Successive mutations in a 70-residue minibinder against a Tat pathway signal sequence domain protein

The target was the Tat pathway signal sequence domain protein from Fulvimarina, or possibly one domain of it. The effects reported here, like the structures behind them, were computed from a structural model; they are likely but have not been verified by experiment.

Target sequence: MPIPTRMRFAAALTMFASLVLSGPSAAQDRNDEPAPRAGGPAFSIELNRAVPTDDGCRLGFVTTNKLGSDLSKAAFEIVLFNPEGLIERLLVLDFGVMAEGRTKVREFNLSGSSCETIDRVLVNDVSACEGEGVTNEVCASALTASSRGDISLGL

Starting binder sequence: NYEYLYEYYYNQMRRVLKRQAKRNQKKKKKKKKKKKKNDDEEYLFDTLSPEEQEALIKRMMRRLMRKLLQ

Predicted structure:
Amino acid sequence: MPIPTRMRFAAALTMFASLVLSGPSAAQDRNDEPAPRAGGPAFSIELNRAVPTDDGCRLGFVTTNKLGSDLSKAAFEIVLFNPEGLIERLLVLDFGVMAEGRTKVREFNLSGSSCETIDRVLVNDVSACEGEGVTNEVCASALTASSRGDISLGL
Amino acid sequence: NYEYLYEYYYNQMRRVLKRQAKRNQKKKKKKKKKKKKNDDEEYLFDTLSPEEQEALIKRMMRRLMRKLLQ
């Protein structure tokens, strides 16, 4: 199909192969580089479950590290709000080592706070995010959050 | 009203940190030696000096206010 290439005529295409900057010539037009992949670097956190315990609540999280590097530590500063919008708890959740490309389940026991006192979980800040080429800012920019139950998880 | 929200949450954080510190001290006295479990991930702020507590709250408040007022 002749694509109307006022600028991308075949004549330019023959030249086009000649202006390779060491990029792959198997690509189509020069000015039409492959779009960046959707879902660039990401770190996802899902609040998967909240289970009542004898003395509190156990929160289960499912995390996926797609930042492109193994993490030797991933920890997040958390504010928990009760149903009245008051702060119930302040904590840092340390997810520990997180291999790149892997999904991991972590559970945290919150003694002294029943599940009914937790309405909203807020990731207030990144406390630590350690890996090659990774900073707290990189992690913070790549965070995504979701929840499966009645307790919300937000950024 | 920025100042109202700031004082509202700042005071809550102070009360919560004090309550958490007391709870954590009781747990330590109850022999936390007993391997209750390695999965108690609640981060402890129970040994912060007053200056350290204030700095922590101010830092947390700066982030919180940014999120609330975006």

The starting design had two helices joined by a long loop, and it sat across a group of target strands. From helix 1, Tyr9, Gln12, Met13, Val16 and Leu17 covered target Ile87 and Leu90, while Arg19 and Gln20 hydrogen-bonded through their side chains to the backbone of Glu88 and Leu90. In the loop, Glu42 formed a salt bridge with target Arg89, and Phe45 lay on Leu90, Leu91 and Val92. From helix 2, Arg59 and Arg63 paired with the acidic residues Glu77 and Asp125, Met60 covered Glu77 and Leu90, and Lys67 reached Leu122, Asn124 and Leu155. This design was the first current lead, and each mutant below was compared with the lead of its moment.

The first mutant carried Q20E + R23A + F45E + L56F. In the lead, Gln20 touched target Arg89 and bonded to the backbone of Leu90, Arg23 sat near the like-charged Arg89 and against Gly112, Phe45 covered Leu90, Leu91 and Val92, and Leu56 only grazed Glu77. As for Q20E + R23A + F45E + L56F, the binder was predicted to end up binding worse, and the lead stayed. Glu20 gained a salt bridge with Arg89, but Ala23 and Glu45 made no lasting contact. A charged side chain at 45 probably suited the greasy Leu90–Val92 stretch poorly.

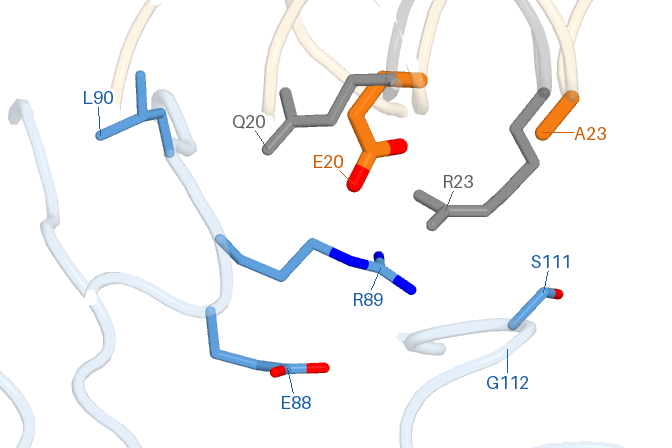
Close-up of Q20E and R23A near target Glu88, Arg89, Leu90, Ser111 and Gly112, with the old side chains in gray, the new ones in orange and the target in blue. These views use one predicted model apiece and draw its polar contacts as dashes; the discussion ignores those that don't recur across predictions.

The next mutant combined Q12N + L56K + M60R + K67S. Gln12 had rested on target Leu86 and Ile87, Met60 on Glu77 and Leu90 with a backbone hydrogen bond to Asn124, and Lys67 on Leu122, Asn124 and Leu155. In this variant, predicted recognition of the target was far poorer, and the lead was kept. The binder shifted on the surface. Arg60 formed a salt bridge with Glu77 but gave up Leu90 and Asn124, and Ser67 kept only Leu122, perhaps because serine is so much shorter than lysine.

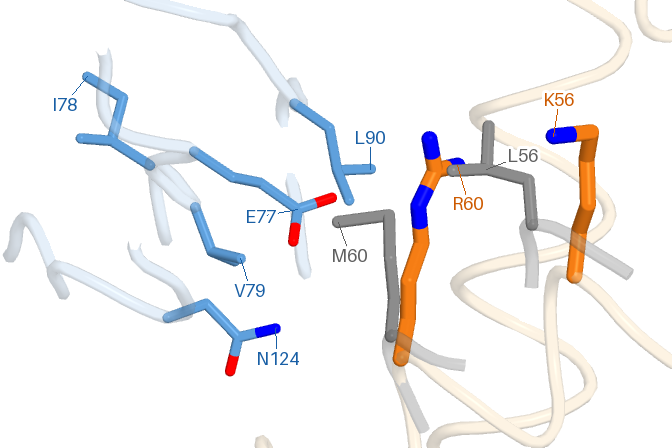
Close-up of M60R and L56K near target Glu77, Ile78, Val79, Leu90 and Asn124.

Y8L + L17F + F45R + R63L followed. Tyr8 had brushed Leu86, Leu17 had covered Leu90, Phe45 had lain along Leu90–Val92, and Arg63 had held Asp125 by a salt bridge while touching Asn124. Y8L + L17F + F45R + R63L was expected to weaken the complex with the target severely, so the lead was unchanged. Leu63 still touched Asp125 but could not pair with its charge, Arg45 found no steady partner, and Phe17 merely skimmed Leu90. Loss of the charge pairing at 63 was one plausible cause.

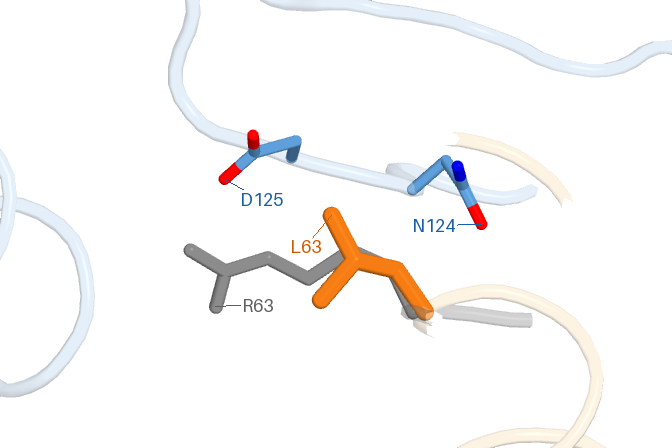
Close-up of R63L near target Asn124 and Asp125.

Q20S + R59E + R63K + L64Q altered one helix 1 position and three on helix 2. Arg59 had bridged to Glu77 and Asp125, Arg63 had paired with Asp125, Leu64 had offered a backbone hydrogen bond to Asn124, and Gln20 had bonded to the backbone of Leu90. As for this mutant, the binder was predicted to end up binding far worse, and the lead remained. The model no longer settled on one placement, so no new contacts could be read. Glu59 would probably have repelled the acidic Glu77 and Asp125.

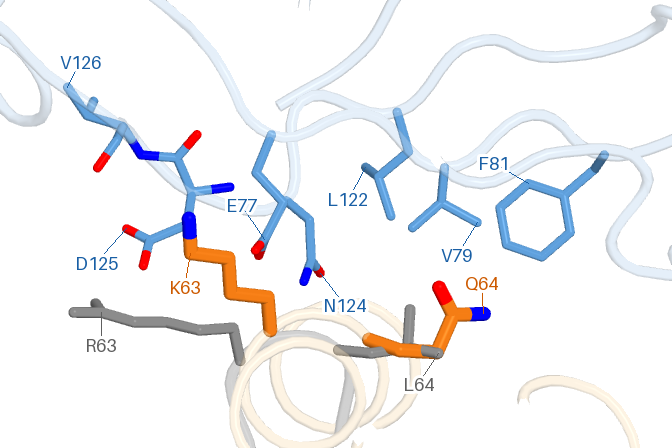
Close-up of R63K and L64Q, the mutant laid onto the earlier pose, near target Glu77, Val79, Phe81, Leu122, Asn124, Asp125 and Val126.

V16N + E41L + F45H + L56F came next. Val16 had filled the space by Ile87, Arg89 and Leu90, Phe45 had covered Leu90–Val92, and Glu41 had only skimmed Val92 and Phe108. In the V16N + E41L + F45H + L56F variant, recognition of the target was predicted to be far poorer, leaving the lead in place. Again the binder had no dependable position. Polar Asn16 was probably a poor companion for Ile87 and Leu90.

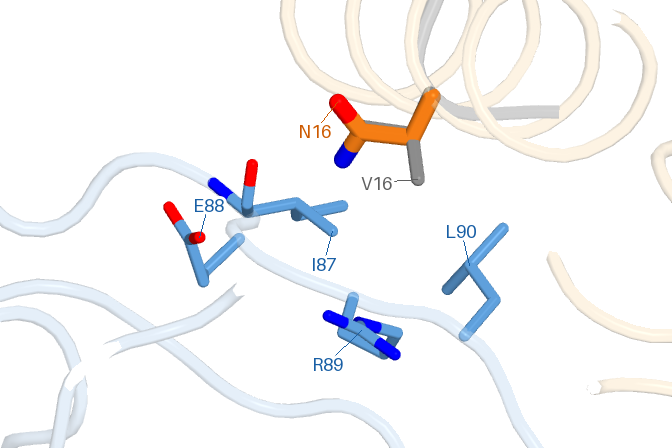
Close-up of V16N, the mutant laid onto the earlier pose, near target Ile87, Glu88, Arg89 and Leu90.

Y9H + E41Q + F45R + L64A replaced Tyr9, which had rested on Ile87, together with Glu41, Phe45 and Leu64, whose contacts were as before. The combination was expected to weaken the complex with the target greatly, and it was not carried forward. Its placement was too uncertain to interpret. Arginine at 45 would have set a positive charge among Leu90, Leu91 and Val92, a likely contributor.

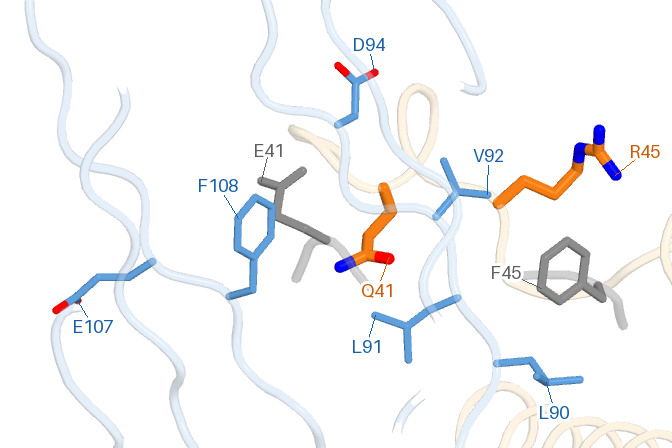
Close-up of F45R and E41Q, the mutant laid onto the earlier pose, near target Leu90, Leu91, Val92, Asp94, Glu107 and Phe108.

M13E + V16P + R19I + M60Q changed three helix 1 residues and one on helix 2. Met13 had covered Ile87 and Leu90, Val16 the same pair plus Arg89, Arg19 had bonded to the backbone of Glu88, and Met60 had joined Glu77, Leu90 and Asn124. As for this mutant, the binder was predicted to end up binding far worse, and the lead held. No reliable pose emerged. Proline tends to disrupt a helix, which may have disturbed the whole helix 1 face.

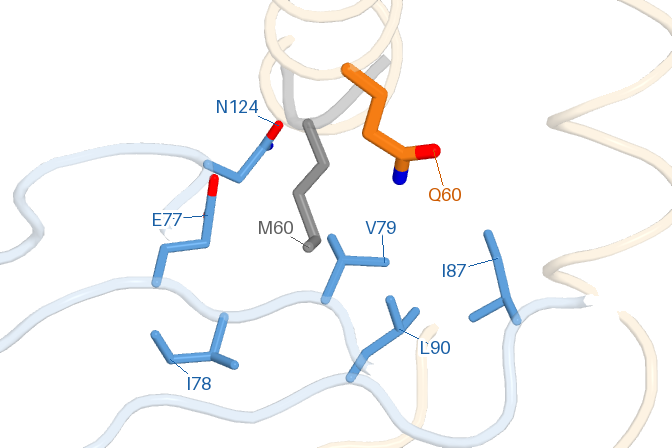
Close-up of M60Q, the mutant laid onto the earlier pose, near target Glu77, Ile78, Val79, Ile87, Leu90 and Asn124.

K35G + E41G + F45Y + L64F was built on the same starting design. Lys35 had touched nothing steadily, Glu41 had skimmed Val92 and Phe108, Phe45 had covered Leu90–Val92, and Leu64 had contributed its backbone hydrogen bond to Asn124. In the K35G + E41G + F45Y + L64F variant, recognition of the target was predicted to be better, and this mutant became the current lead. Phe64 kept that bond and now lay against Val79, Phe81, Leu122 and Asn124, while Tyr45 kept all of Phe45's contacts. The larger aromatic side chain at 64 probably helped, though the four mutations were not separated.

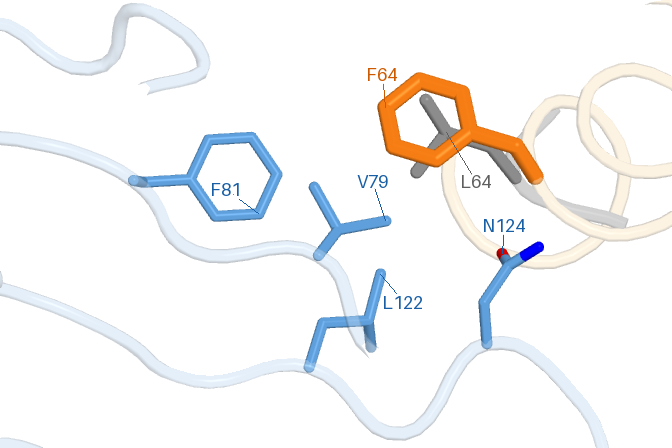
Close-up of L64F near target Val79, Phe81, Leu122 and Asn124.

On this new lead, R23M + E42R + Y45R + F64Y was tried. Arg23 had sat by Arg89 and Gly112, Glu42 had bridged to Arg89, Tyr45 had covered Leu90–Val92, and Phe64 had filled its pocket by Phe81 and Leu122. The set was expected to weaken the complex with the target greatly, and the lead stayed. The binder moved: Tyr64 now met Ile87, Arg45 kept only Val92, with a backbone-to-backbone bond, and Arg42 only grazed Asp94. Reversing the charge at 42 cost the bridge to Arg89, a probable part of the loss.

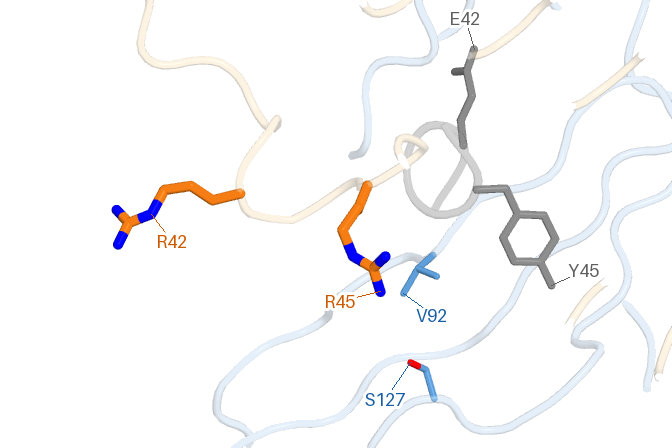
Close-up of Y45R and E42R, the old binder laid onto the new pose, near target Val92 and Ser127.

Y43N + D46I + M60I + K67I followed. Tyr43 and Asp46 had no steady contact in the lead, whereas Met60 covered Glu77 and Leu90 and bonded to Asn124, and Lys67 touched Leu122, Asn124 and Leu155. As for this mutant, the binder was predicted to end up binding far worse, so the lead was retained. The pose shifted, Ile46 gained Val92 and Asp94, and Ile60 moved to Val79 and Asn124, but Ile67 touched nothing and Gln12 lost its place on Leu86 and Ile87. The shorter, branched isoleucine was perhaps a poor stand-in for methionine at 60.

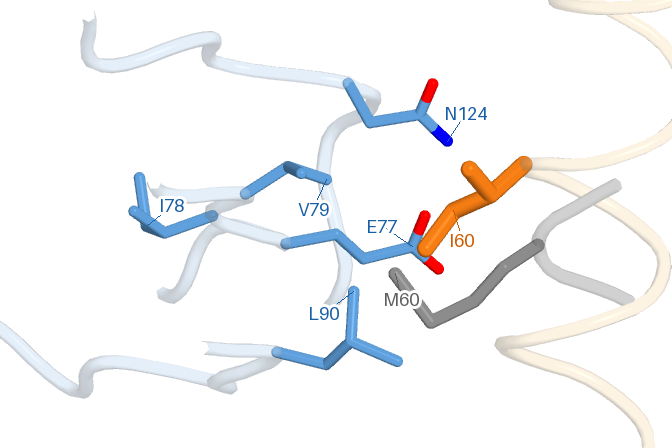
Close-up of M60I near target Glu77, Ile78, Val79, Leu90 and Asn124.

L17I + K27R + Y43F + K67H made milder substitutions. Leu17 had rested on Leu90, Lys27 had grazed Ser111, Tyr43 had been idle, and Lys67 had spanned Leu122, Asn124 and Leu155. In the L17I + K27R + Y43F + K67H variant, recognition of the target was predicted to be poorer, and the lead was kept. Phe43 gained Val92 and His67 bonded to the backbone of Val123 and Asn124, yet Tyr45 lost Leu91 and Val92, and Val16 lost Glu88. The weakened hold of Tyr45 may have outweighed the gains.

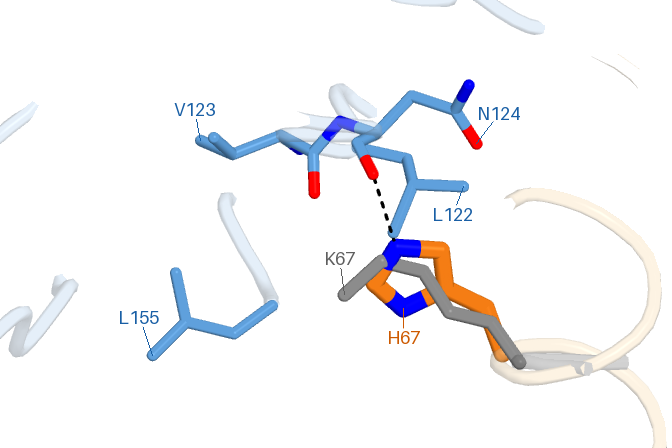
Close-up of K67H near target Leu122, Val123, Asn124 and Leu155.

D39E + D40P + E42V + R66A changed mostly the loop. Asp39 had grazed Asn109, Asp40 and Arg66 had made no steady contact, and Glu42 had bridged to Arg89. The set was expected to strengthen the complex with the target, and it became the current lead. Val42 now lay on Phe108 and Leu110, while Gly41 and Tyr43 formed backbone-to-backbone hydrogen bonds with Asp94 and Val92. Glu39, less favorably, sat near the like-charged Asp55. A nonpolar side chain at 42 plausibly suited Phe108 and Leu110 better than a charged one.

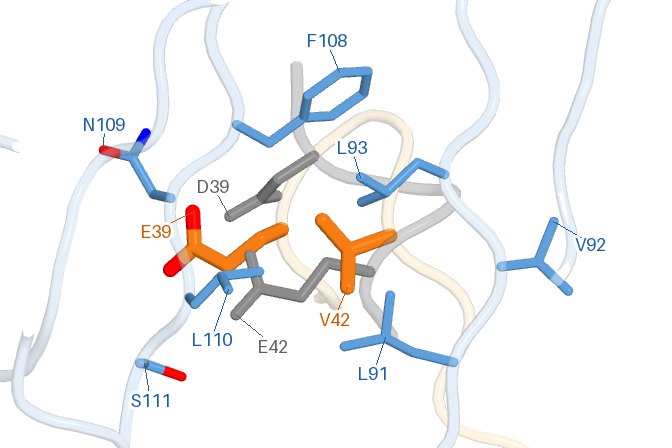
Close-up of E42V and D39E near target Leu91, Val92, Leu93, Phe108, Asn109, Leu110 and Ser111.

From this lead came V16F + Q20Y + Y43W + M60Y. Val16 had lain among Ile87, Glu88, Arg89 and Leu90, Gln20 had bonded to the backbone of Leu90, Tyr43 had paired with Val92, and Met60 had held Glu77, Leu90 and Asn124. As for this mutant, the binder was predicted to end up binding far worse, and the lead stayed. Its position could not be fixed. Four bulky aromatic residues may simply have been too large for these sites.

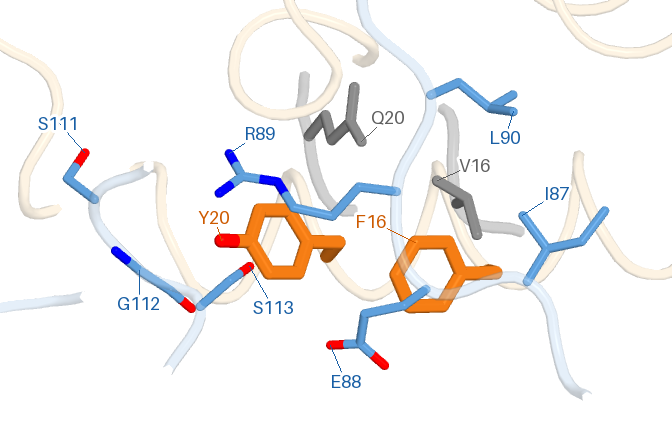
Close-up of V16F and Q20Y, the mutant laid onto the earlier pose, near target Ile87, Glu88, Arg89, Leu90, Ser111, Gly112 and Ser113.

M13L + E39Q + Y45N + K67T was next. Met13 had covered Ile87 and Leu90, Glu39 had sat near Asp55, Tyr45 had covered Leu90–Val92 and hydrogen-bonded to Glu77, and Lys67 had reached Asn124 and Leu155. In the M13L + E39Q + Y45N + K67T variant, recognition of the target was predicted to be far poorer, so the lead was unchanged. The pose was again unreliable. Asn45 lacked the aromatic ring that had covered the leucines, a likely weakness.

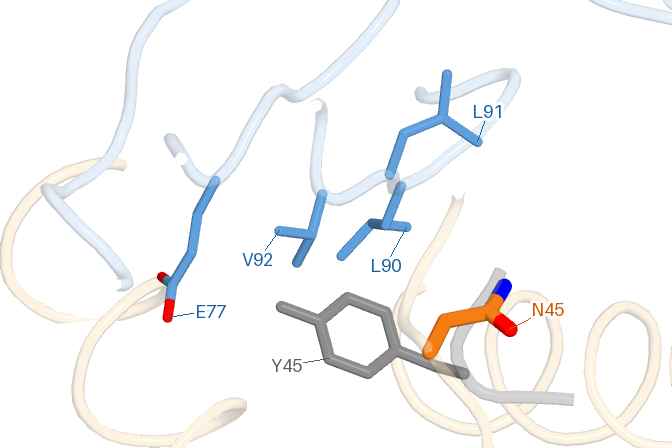
Close-up of Y45N near target Glu77, Leu90, Leu91 and Val92.

L17V + Y43E + L56M + F64P altered Leu17, on Leu90; Tyr43, paired with Val92; Leu56, which was idle; and Phe64, which rested on Phe81 and Leu122 and bonded through its backbone to Asn124. The combination was expected to weaken the complex with the target greatly, and the lead held. The binder shifted. Glu43 gained a salt bridge with Arg106 and Met56 took up contacts with Glu77, Leu90 and Asn124, but Val17 and Pro64 touched nothing steadily and Met13 lost Ile87 and Leu90. Proline within helix 2 was a likely source of disruption.

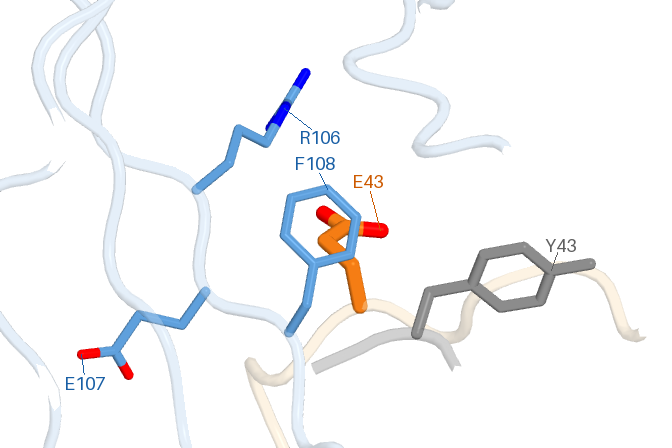
Close-up of Y43E, the old binder laid onto the new pose, near target Arg106, Glu107 and Phe108.

M13A + G41K + R63K + F64Y followed. Met13 had covered Ile87 and Leu90, Gly41 had paired with the backbone of Asp94, Arg63 had bridged to Asp125, and Phe64 had lain on Phe81 and Leu122. As for this mutant, the binder was predicted to end up binding far worse, and it was set aside. No trustworthy placement was found. Ala13 would have covered less of Ile87 and Leu90, but the contacts did not show which mutation mattered most.

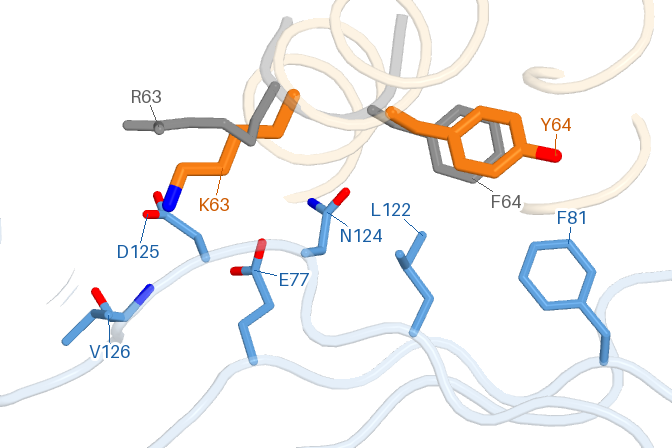
Close-up of R63K and F64Y, the mutant laid onto the earlier pose, near target Glu77, Phe81, Leu122, Asn124, Asp125 and Val126.

Q12E + Q20A + E39Q + F64H changed Gln12, which had lain on Leu86 and Ile87 and bonded to the backbone of Ile87; Gln20, bonded to the backbone of Leu90; Glu39, near Asp55; and Phe64, on Phe81 and Leu122. In the Q12E + Q20A + E39Q + F64H variant, recognition of the target was predicted to be far poorer, and the lead was not replaced. The pose was once more undefined. Alanine at 20 could not make the side-chain hydrogen bond, which may have contributed.

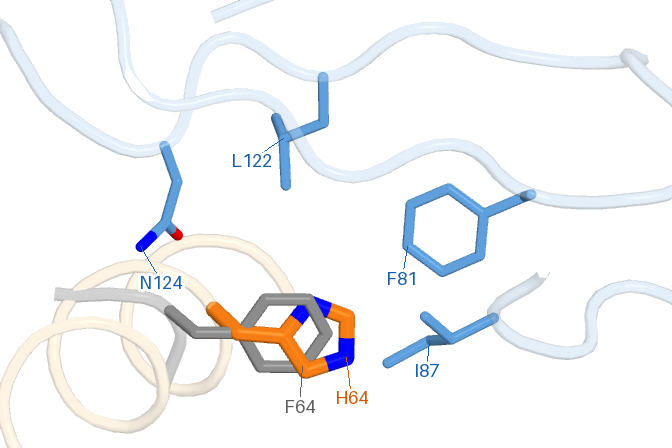
Close-up of F64H, the mutant laid onto the earlier pose, near target Phe81, Ile87, Leu122 and Asn124.

The best design overall was therefore the D39E + D40P + E42V + R66A mutant, which also carried K35G + E41G + F45Y + L64F and was predicted to bind better than the starting design.

Best binder sequence: NYEYLYEYYYNQMRRVLKRQAKRNQKKKKKKKKKGKKNEPGVYLYDTLSPEEQEALIKRMMRRFMAKLLQ

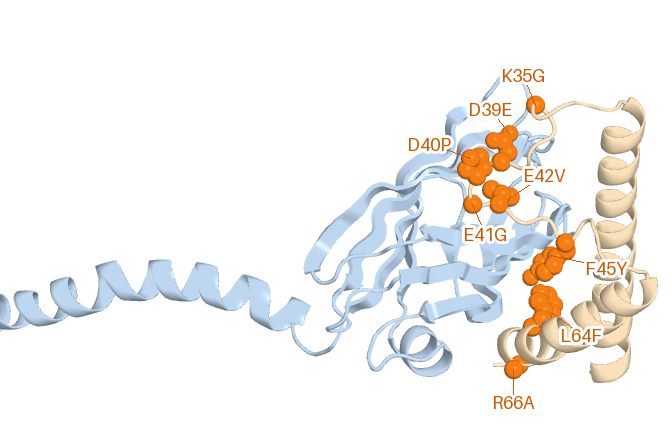
The whole final complex, with the target in pale blue, the binder in pale orange and the side chains that differ from the start shown as orange spheres.

Taken together, the predictions favored a binder that kept a nonpolar face on helix 1, with Met13, Val16 and Leu17 against target Ile87 and Leu90. Every replacement tried there, whether polar, smaller or bulkier, came in a set that lost. Gln12 and Gln20 were best kept for their side-chain bonds to the target's backbone. In the loop, position 45 called for a large aromatic residue, Phe or Tyr, over Leu90–Val92; Glu, Arg, His and Asn all fell in losing sets. Valine at 42 appeared to suit Phe108 and Leu110, and Gly41 and Tyr43 paired with the strand backbone.

On helix 2, the predictions favored Met at 60, Phe at 64 beside Phe81 and Leu122, and arginines at 59 and 63 facing the acidic Glu77 and Asp125. Lys67 was also best left alone. The things to avoid were charged or small polar residues over the leucines, acidic residues facing Glu77 and Asp125, and proline within either helix. Since mutations were always made in groups of four, these are lessons about likely contributions, not proven effects of single residues.